Mutating a minibinder against a filarial ZP domain-containing protein

The target was a ZP domain-containing protein from Filarioidea: MKSKNDQYISLVNNEVRVQIDSLTVYGGHNLSNPADNCTFTLHRTNCNKPPIEENETIAWNTRICFQWHCNIYEHAIRVENCWVGSKYHPVYLITADGCSSETTMISTPRYDSKMQKALSLGWLSVRQVGFTYLRLKCHIQICHVCDDECTLLTPPMNCTDYSNSYNHYRQIAYIS

The starting design was a 66-residue minibinder: MREELERFLATLSVPELERLLEIVEREYRRLKAGGDPGLEEVNAILNQVIEALFFAQEEEEERRER

Structure prediction before any mutation:
């Protein structure tokens, strides 16, 4: 089944399953099991659509909205160290500094005003031959909003796909 | 410019952004199915509308929590 946009996609029927591994969540003040208050979901097109279910197949080159949410009182989050593929052959999408390293596959996460919800937009462009599924794993650094370092960590400010107005724009940019 | 579109989208309410999203998503699907050359431009607009809706929804939630 050839198309103009065929790439070296896996031998499976132009479809894959995505298995989202449990989040690794660390940091913050006096928290037990902070991951229990965090979710990581994928949605077709935009994040208002229903979450993609565990056994659902996804066509290659599908637009995906990635959403992270930690409902942890007075704590902010930074999404970091996301990879896709396998533990032995990971392709990192978001690095330790919270910036996307694969901007053609996923945008650097954008955060709500409370720094508790994050959204990235991208595509599942799979290049691993022979696999019918992809594992997707992310880490979340959390920090208490009263800690001085928290304001430096959240959100990341020096990402290459950011502009000063583009990623932090919105409420402020309309004042002028 | 992208900045001008972003400024315009930030003036829209959540319902207005939802309607715009439906229109742009429909156009995106049409162009993708037909392999039309305008797909990349519409894709960029779609990304901006999705992000604007995200910010508008968060702003609305903040107002309700006060």
């Amino acid at each position: 089944m050839k198309s103009k946009n065929d790439q070296y996609i896996s031998l499976v029927n132009n479809e894959v399953r995505v298995q989202i591994d449990s989040l690794t969540v660390y940091g913050g003040h006096n928290l037990s099991n902070p991951a229990d208050n965090c979710t990581f979901t994928l949605h077709r097109t935009n994040c208002n659509k229903p979450p993609i279910e565990e056994n659902e197949t996804i066509a290659w080159n599908t637009r995906i909205c990635f959403q992270w949410h930690c409902n942890i009182y007075e704590h902010a989050i930074r999404v970091e160290n996301c990879w896709v593929g396998s533990k032995y052959h990971p392709v990192y999408l978001i690095t330790a500094d919270g910036c996307s390293s694969e901007t053609t596959m996923i945008s650097t996460p954008r955060y709500d005003s409370k720094m508790q919800k994050a959204l990235s937009l991208g595509w599942l462009s799979v290049r691993q031959v022979g696999f019918t599924y992809l594992r997707l794993k992310c880490h979340i650094q959390i920090c208490h909003v009263c800690d001085d370092e928290c304001t430096l960590l959240t959100p990341p400010m020096n990402c290459t796909d950011y502009s000063n107005s583009y990623n932090h724009y919105r409420q402020i940019a309309y004042i002028s | 410019m992208r900045e001008e579109l972003e400024r315009f989208l930030a003036t829209l309410s959540v319902p207005e952004l939802e309607r715009l999203l439906e229109i742009v998503e429909r156009e995106y699907r049409r162009l993708k199915a037909g392999g039309d050359p305008g797909l990349e431009e519409v894709n960029a607009i779609l990304n901006q509308v999705i992000e604007a809706l995200f910010f508008a929804q968060e702003e609305e939630e903040e107002r309700r929590e006060r």

All structures and outcomes described here are unverified predictions from a structural model, computed rather than measured.

In step 1, the binder mutations L17I+K32Q+I50E presumably made binding inferior to that of the starting design, which remained the incumbent. The model could not place the variant reliably. L17 had made no lasting contact, but K32 had hydrogen-bonded to the backbone of target N61, and I50, in helix 3, had rested against target N46 and L121. Burying a carboxylate there may have been costly.

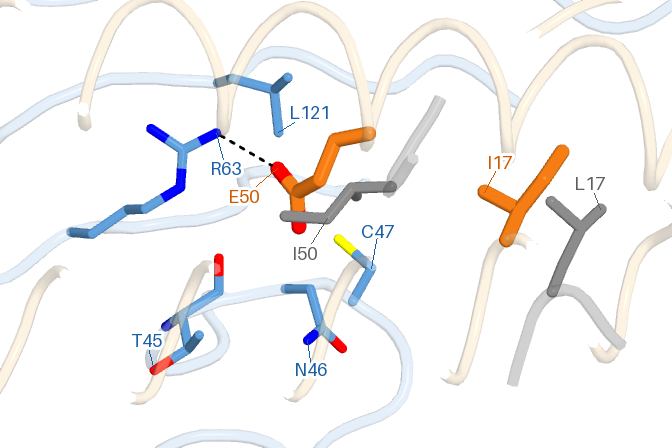
I50E and L17I near target N46, C47 and L121, with old side chains gray, new ones orange and target residues blue. Throughout, dashed lines are the polar contacts of just the one model drawn; a bond that most other predictions lack is treated as absent in the text.

Step 2, E51K+E58L, was predicted to be strongly affinity-reducing. In helix 3, E51 had formed a salt bridge with target R110, and E58 with target K117. No dependable complex emerged, plausibly because lysine put like charges together while leucine offered no charge at all.

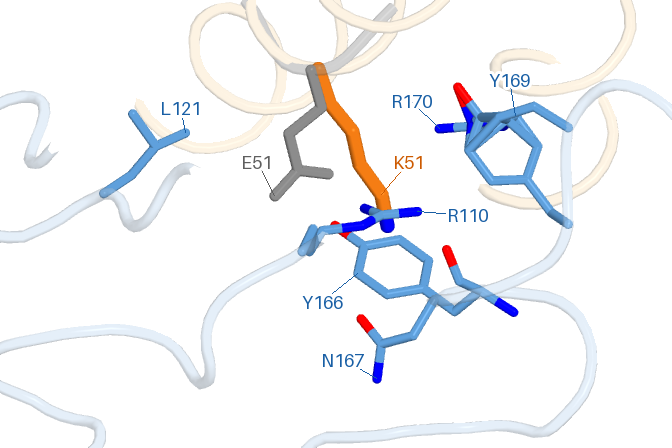
E51K laid onto the earlier pose, beside target R110 and L121.

Following E25Q+E59L in step 3, modelled binding was greatly reduced, and the pose became uncertain. E59 had no regular partner, whereas E25, in helix 2, had lain against target T45 and hydrogen-bonded to target N46. Glutamine keeps the shape of glutamate, so the charge may have mattered, with target K49 nearby.

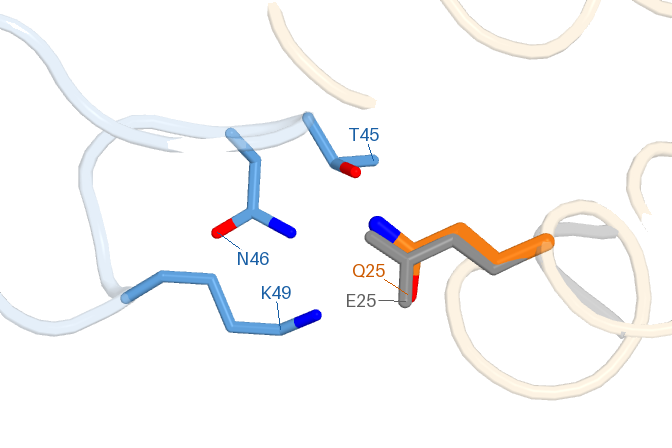
E25Q laid onto the earlier pose, beside target T45, N46 and K49.

In step 4, E25V+K32N lowered predicted target engagement relative to the incumbent. No trustworthy pose was found. Valine cannot make E25's hydrogen bond to target N46, and asparagine may have been too short to reach target N61 as K32 had.

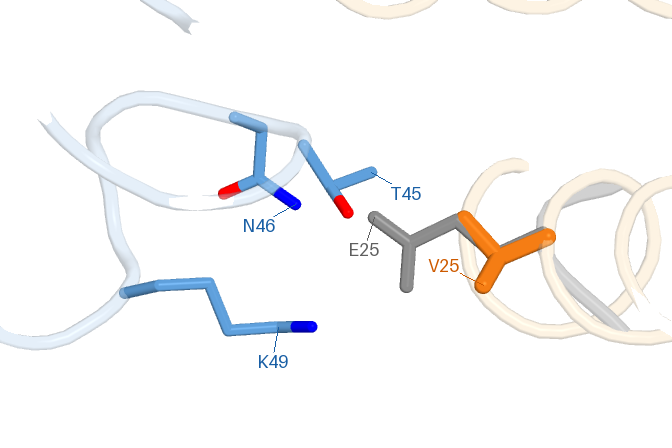
E25V laid onto the earlier pose, near target T45, N46 and K49.

The step 5 variant, R7W+E25Y+Y28E, was a much weaker predicted binder, with no reliable placement. R7, in helix 1, had not engaged the target consistently. The other mutations replaced E25 with a bulky ring and removed the Y28 ring that had lain against target R63, so helix 2 probably lost much of its footing.

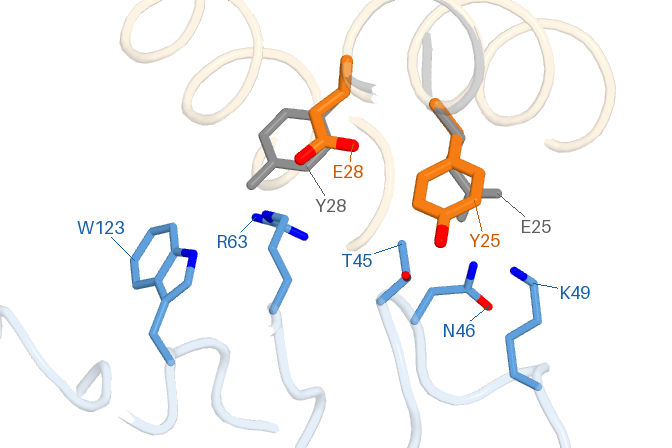
E25Y and Y28E laid onto the earlier pose, near target T45, N46 and R63.

In step 6, E6L+N47L+E61Q presumably left the binder inferior to the incumbent. Its position on the target was unresolved. E6 and E61 had only grazed target Y166 and K117, respectively, while N47 had hydrogen-bonded to target R63 and touched target L121. Leucine cannot supply that bond, but the cause could not be assigned to one mutation.

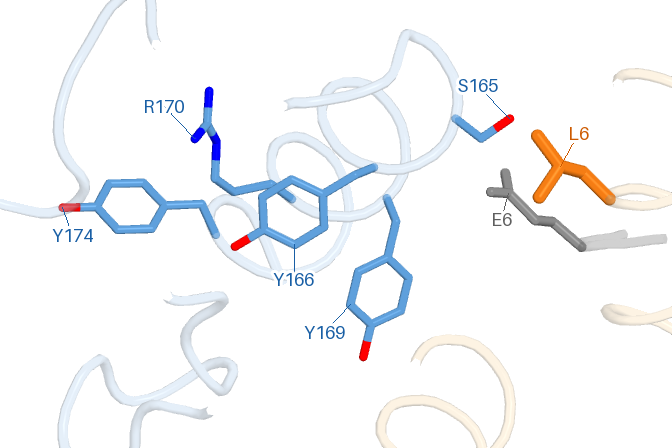
E6L near target S165, Y166 and Y169.

Step 7, L46W+N47A, was computed to be roughly affinity-neutral and was not kept. W46 leaned on target R63 as leucine had, while A47 lost the hydrogen bond and only brushed target R63 and L121. Elsewhere, binder E61 gained a salt bridge to target K117, and binder N43 lost contact with target W123. N47's bond thus seemed dispensable, at least beside tryptophan.

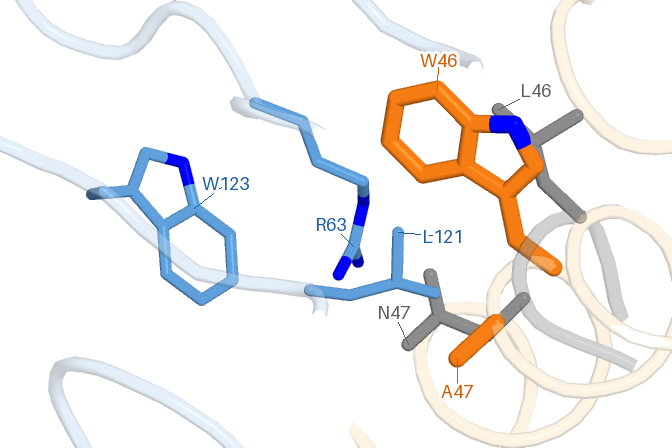
N47A and L46W beside target R63, L121 and W123.

After A10V+E25Y in step 8, predicted binding fell sharply, and no credible pose remained. A10 had held no lasting contact, so suspicion again fell on replacing E25, whose place by target T45 and N46 may not suit an uncharged ring.

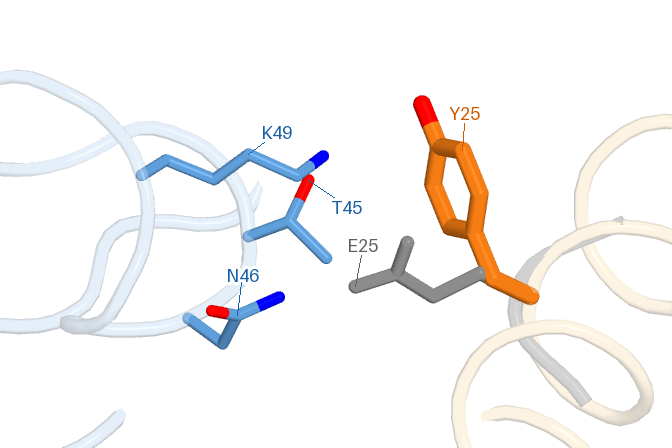
E25Y laid onto the earlier pose, next to target T45, N46 and K49.

In step 9, L46F+I50Q improved predicted target engagement, and the variant became the incumbent. Where leucine had reached only target R63, F46 also covered target T45 and N46. Q50 kept isoleucine's contacts with target N46 and L121 and added a hydrogen bond to the backbone of target C47. An amide can donate such a bond without burying a charge, which may distinguish it from the glutamate of step 1. Binder Q57 lost its bond to target N48, and binder E58 moved from target K117 toward S113. The two mutations shared the credit.

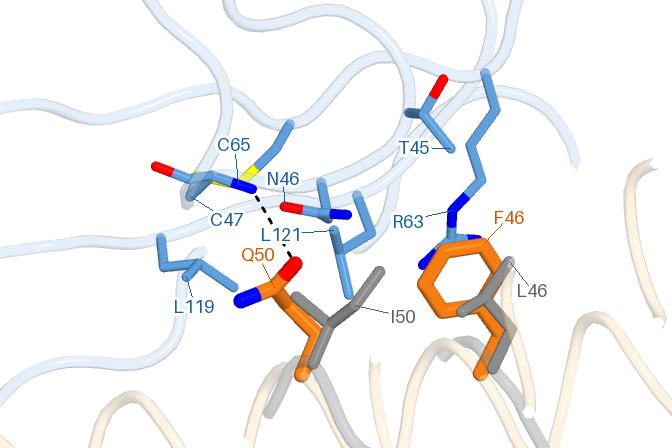
I50Q and L46F against target T45, N46, C47, R63 and L121.

The step 10 variant, E58D+E62R, was a far stronger predicted binder and became the new incumbent. The shorter D58 kept glutamate's hydrogen bond to target S113 and added one to its backbone, although it still sat near the like-charged target D112. R62 also retained a bond to target S113 and now lay against it. Together they probably gripped this loop better, with less negative charge nearby. Helix 1 traded contacts too, losing bonds to target S163 and N164 while binder E6 met target Y169 and the backbone of binder A10 bonded to target R170.

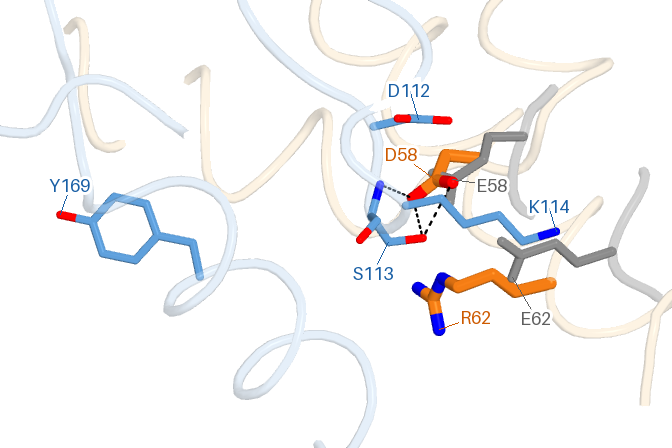
E58D and E62R beside target D112, S113 and K114.

In step 11, A10G+F54Y presumably made binding far inferior to the incumbent's. F54, in helix 3, had nestled among target R110, Y111, D112, K117, A118 and L119. Tyrosine gained a hydrogen bond to the backbone of target K117 but lost close contact with target D112, K117 and A118, suggesting that its hydroxyl spoiled a snug fit. G10 lost the backbone bond to target R170 and may also have loosened helix 1.

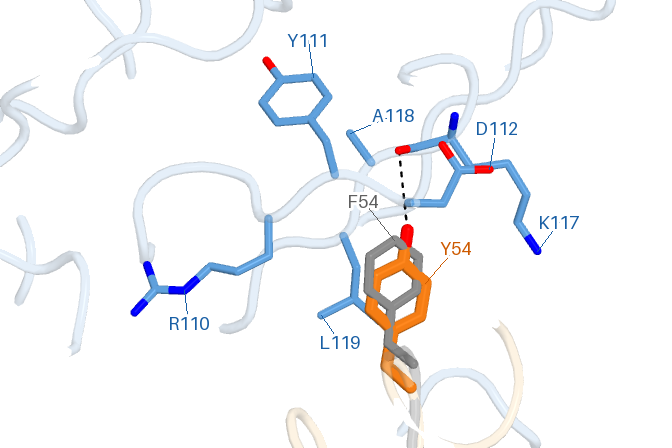
F54Y among target R110, Y111, D112, K117, A118 and L119.

Step 12, L17V+K32Q, came out approximately affinity-neutral in the model, so the incumbent stayed. Position 17 remained off the interface, and Q32 only skimmed target N61, where lysine had made a hydrogen bond. The pose shifted, and helix 1 lost contacts with target S165, Y169 and R170. These interactions appeared to matter little, which made I50E the likelier culprit in step 1.

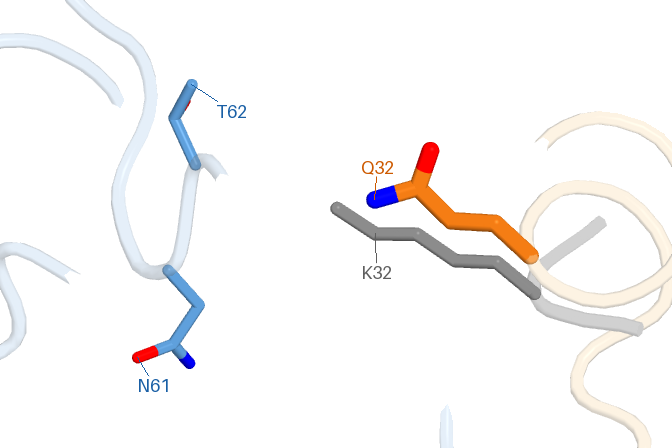
K32Q near target N61 and T62.

With E18P+F54M in step 13, modelled binding was greatly reduced, and the complex could not be placed with any certainty. E18 had scarcely met target N48, but proline could have distorted helix 2. Flexible methionine may also have filled the site between target R110 and L119 less well than the flat ring of F54.

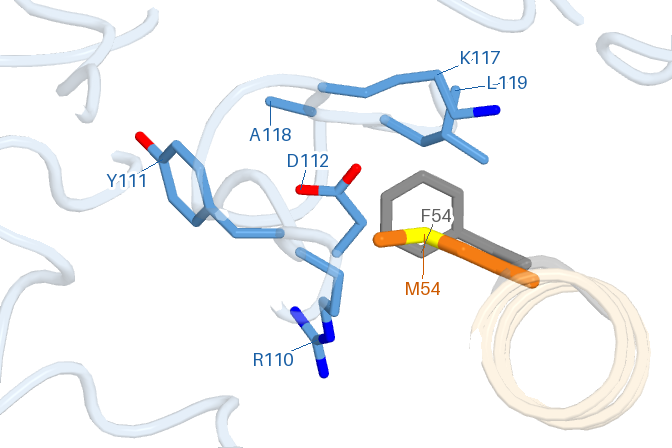
F54M among target R110, Y111, K117 and L119.

In step 14, F46L+N47T+E61A reduced predicted engagement relative to the incumbent. T47 preserved asparagine's hydrogen bond to target R63 and its contact with target L121, and position 61 had no steady partner before or after. L46 retained target R63 but gave up target T45 and N46, making the lost ring the most likely explanation.

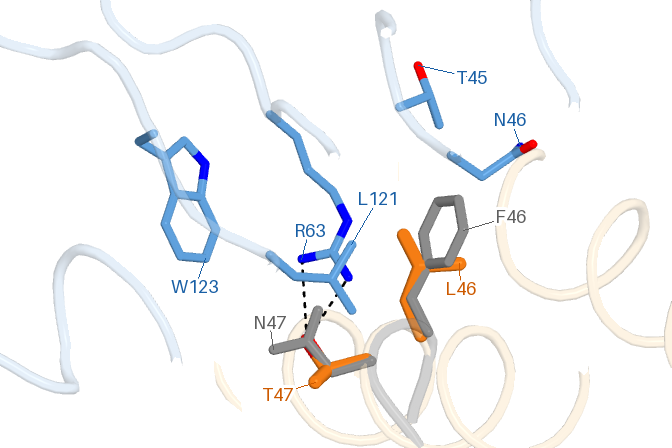
N47T and F46L near target T45, N46, R63 and L121.

The step 15 variant, E18G+E25W+E51Q, was predicted to bind far more weakly and had no dependable pose. In the incumbent, E25 had a salt bridge to target K49 as well as its bond to target N46, and E51 paired with target R110. Both charge pairs were removed, and glycine at the peripheral position 18 may have destabilized helix 2.

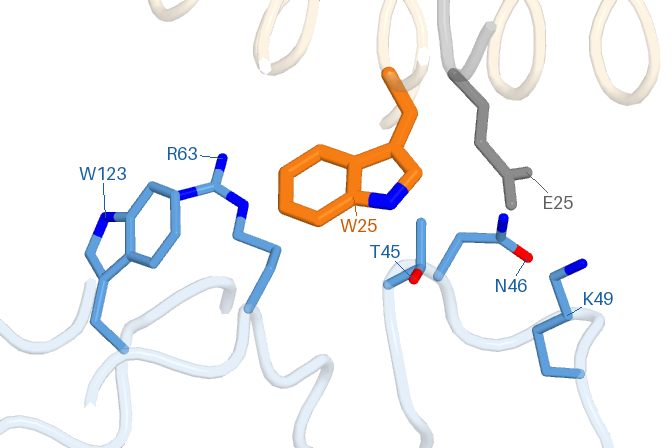
E25W beside target T45, N46 and K49.

In step 16, G34A+E40P+Q57R presumably made the binder superior to the incumbent, which it replaced. None of the old residues had held a steady contact. Afterward the long R57 side chain hydrogen-bonded to target N48, while A34 and P40 stayed off the target and may have stiffened the ends of helices 2 and 3. The pose shifted, bringing binder Q50 against target C47 and parting helix 1 from target Y169 and R170. The gain could not be pinned on R57 alone.

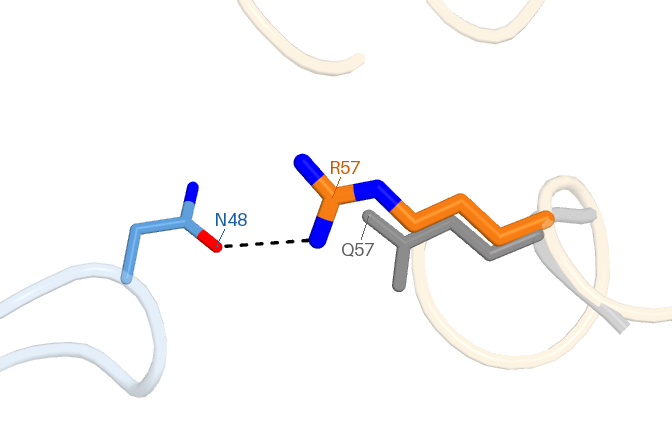
Q57R beside target N48.

Step 17, F46L+R62E, was strongly affinity-reducing in the prediction. Leucine again gave up target T45 and N46. E62 still hydrogen-bonded to target S113, but restored negative charge near the loop carrying target D112, which may have hurt. As the pose shifted, binder Q50 moved from target C47 toward C65 and L119, and binder N43 left target W123.

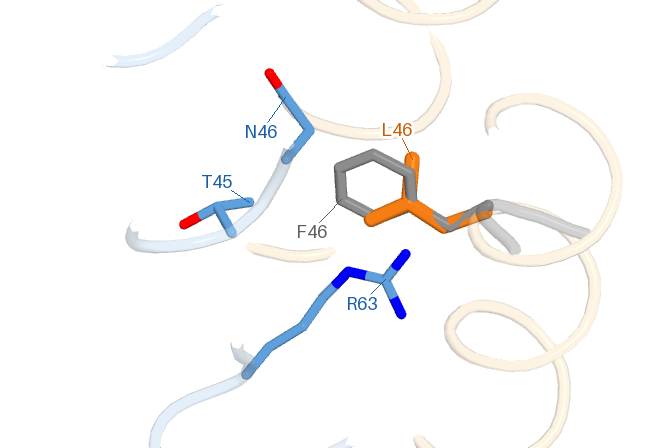
F46L near target T45, N46 and R63.

Following Q50F+F55W in step 18, predicted binding dropped greatly, with no convincing pose. Phenylalanine could not make Q50's hydrogen bond to the backbone of target C47. F55 had sat against target R110, Y166 and Y169, and the larger rings may have crowded either site.

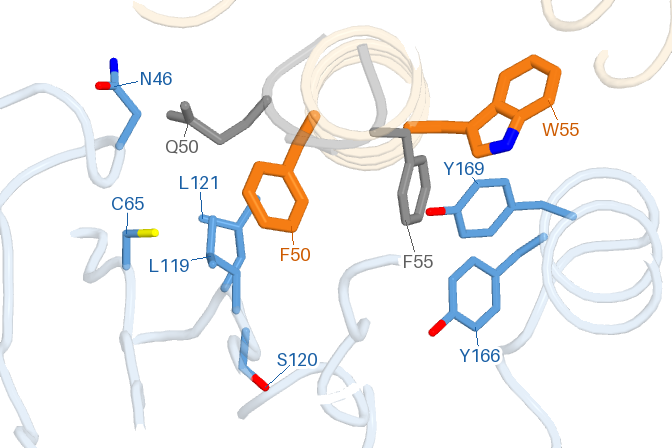
Q50F and F55W near target N46, L119, L121, Y166 and Y169.

The best design overall was that of step 16, carrying G34A+E40P+L46F+I50Q+Q57R+E58D+E62R. It had a confidently modelled interface and was predicted to bind far better than the start.

Its sequence was: MREELERFLATLSVPELERLLEIVEREYRRLKAAGDPGLPEVNAIFNQVQEALFFARDEEERRRER

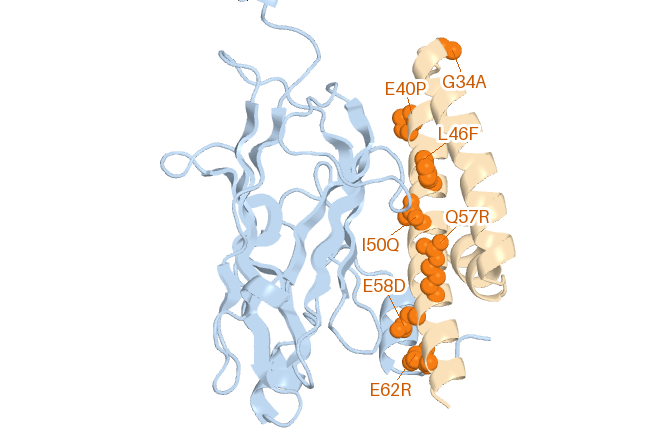
The whole final complex, with the target pale blue, the binder pale orange and side chains that differ from the start as orange spheres.

The predictions favored an interface carried mainly by binder helix 3, though every preference was inferred from combined mutations. They favored phenylalanine at 46 across target T45, N46 and R63, a neutral amide at 50 for the backbone of target C47, and phenylalanines at 54 and 55 against the surfaces around target L119 and Y169. Among polar residues, they favored glutamates at 25 and 51 for target K49 and R110, a short acid at 58 with arginine at 62 for target S113, and arginine at 57 for target N48. Y28 against target R63 also seemed worth keeping, while binder positions 32 and 47 tolerated some change.

The predictions disfavored variants that removed the acids at 25 or 51, returned to leucine at 46, put glutamate or phenylalanine at 50, altered the rings at 54 or 55, or placed glycine or proline at 18 in helix 2.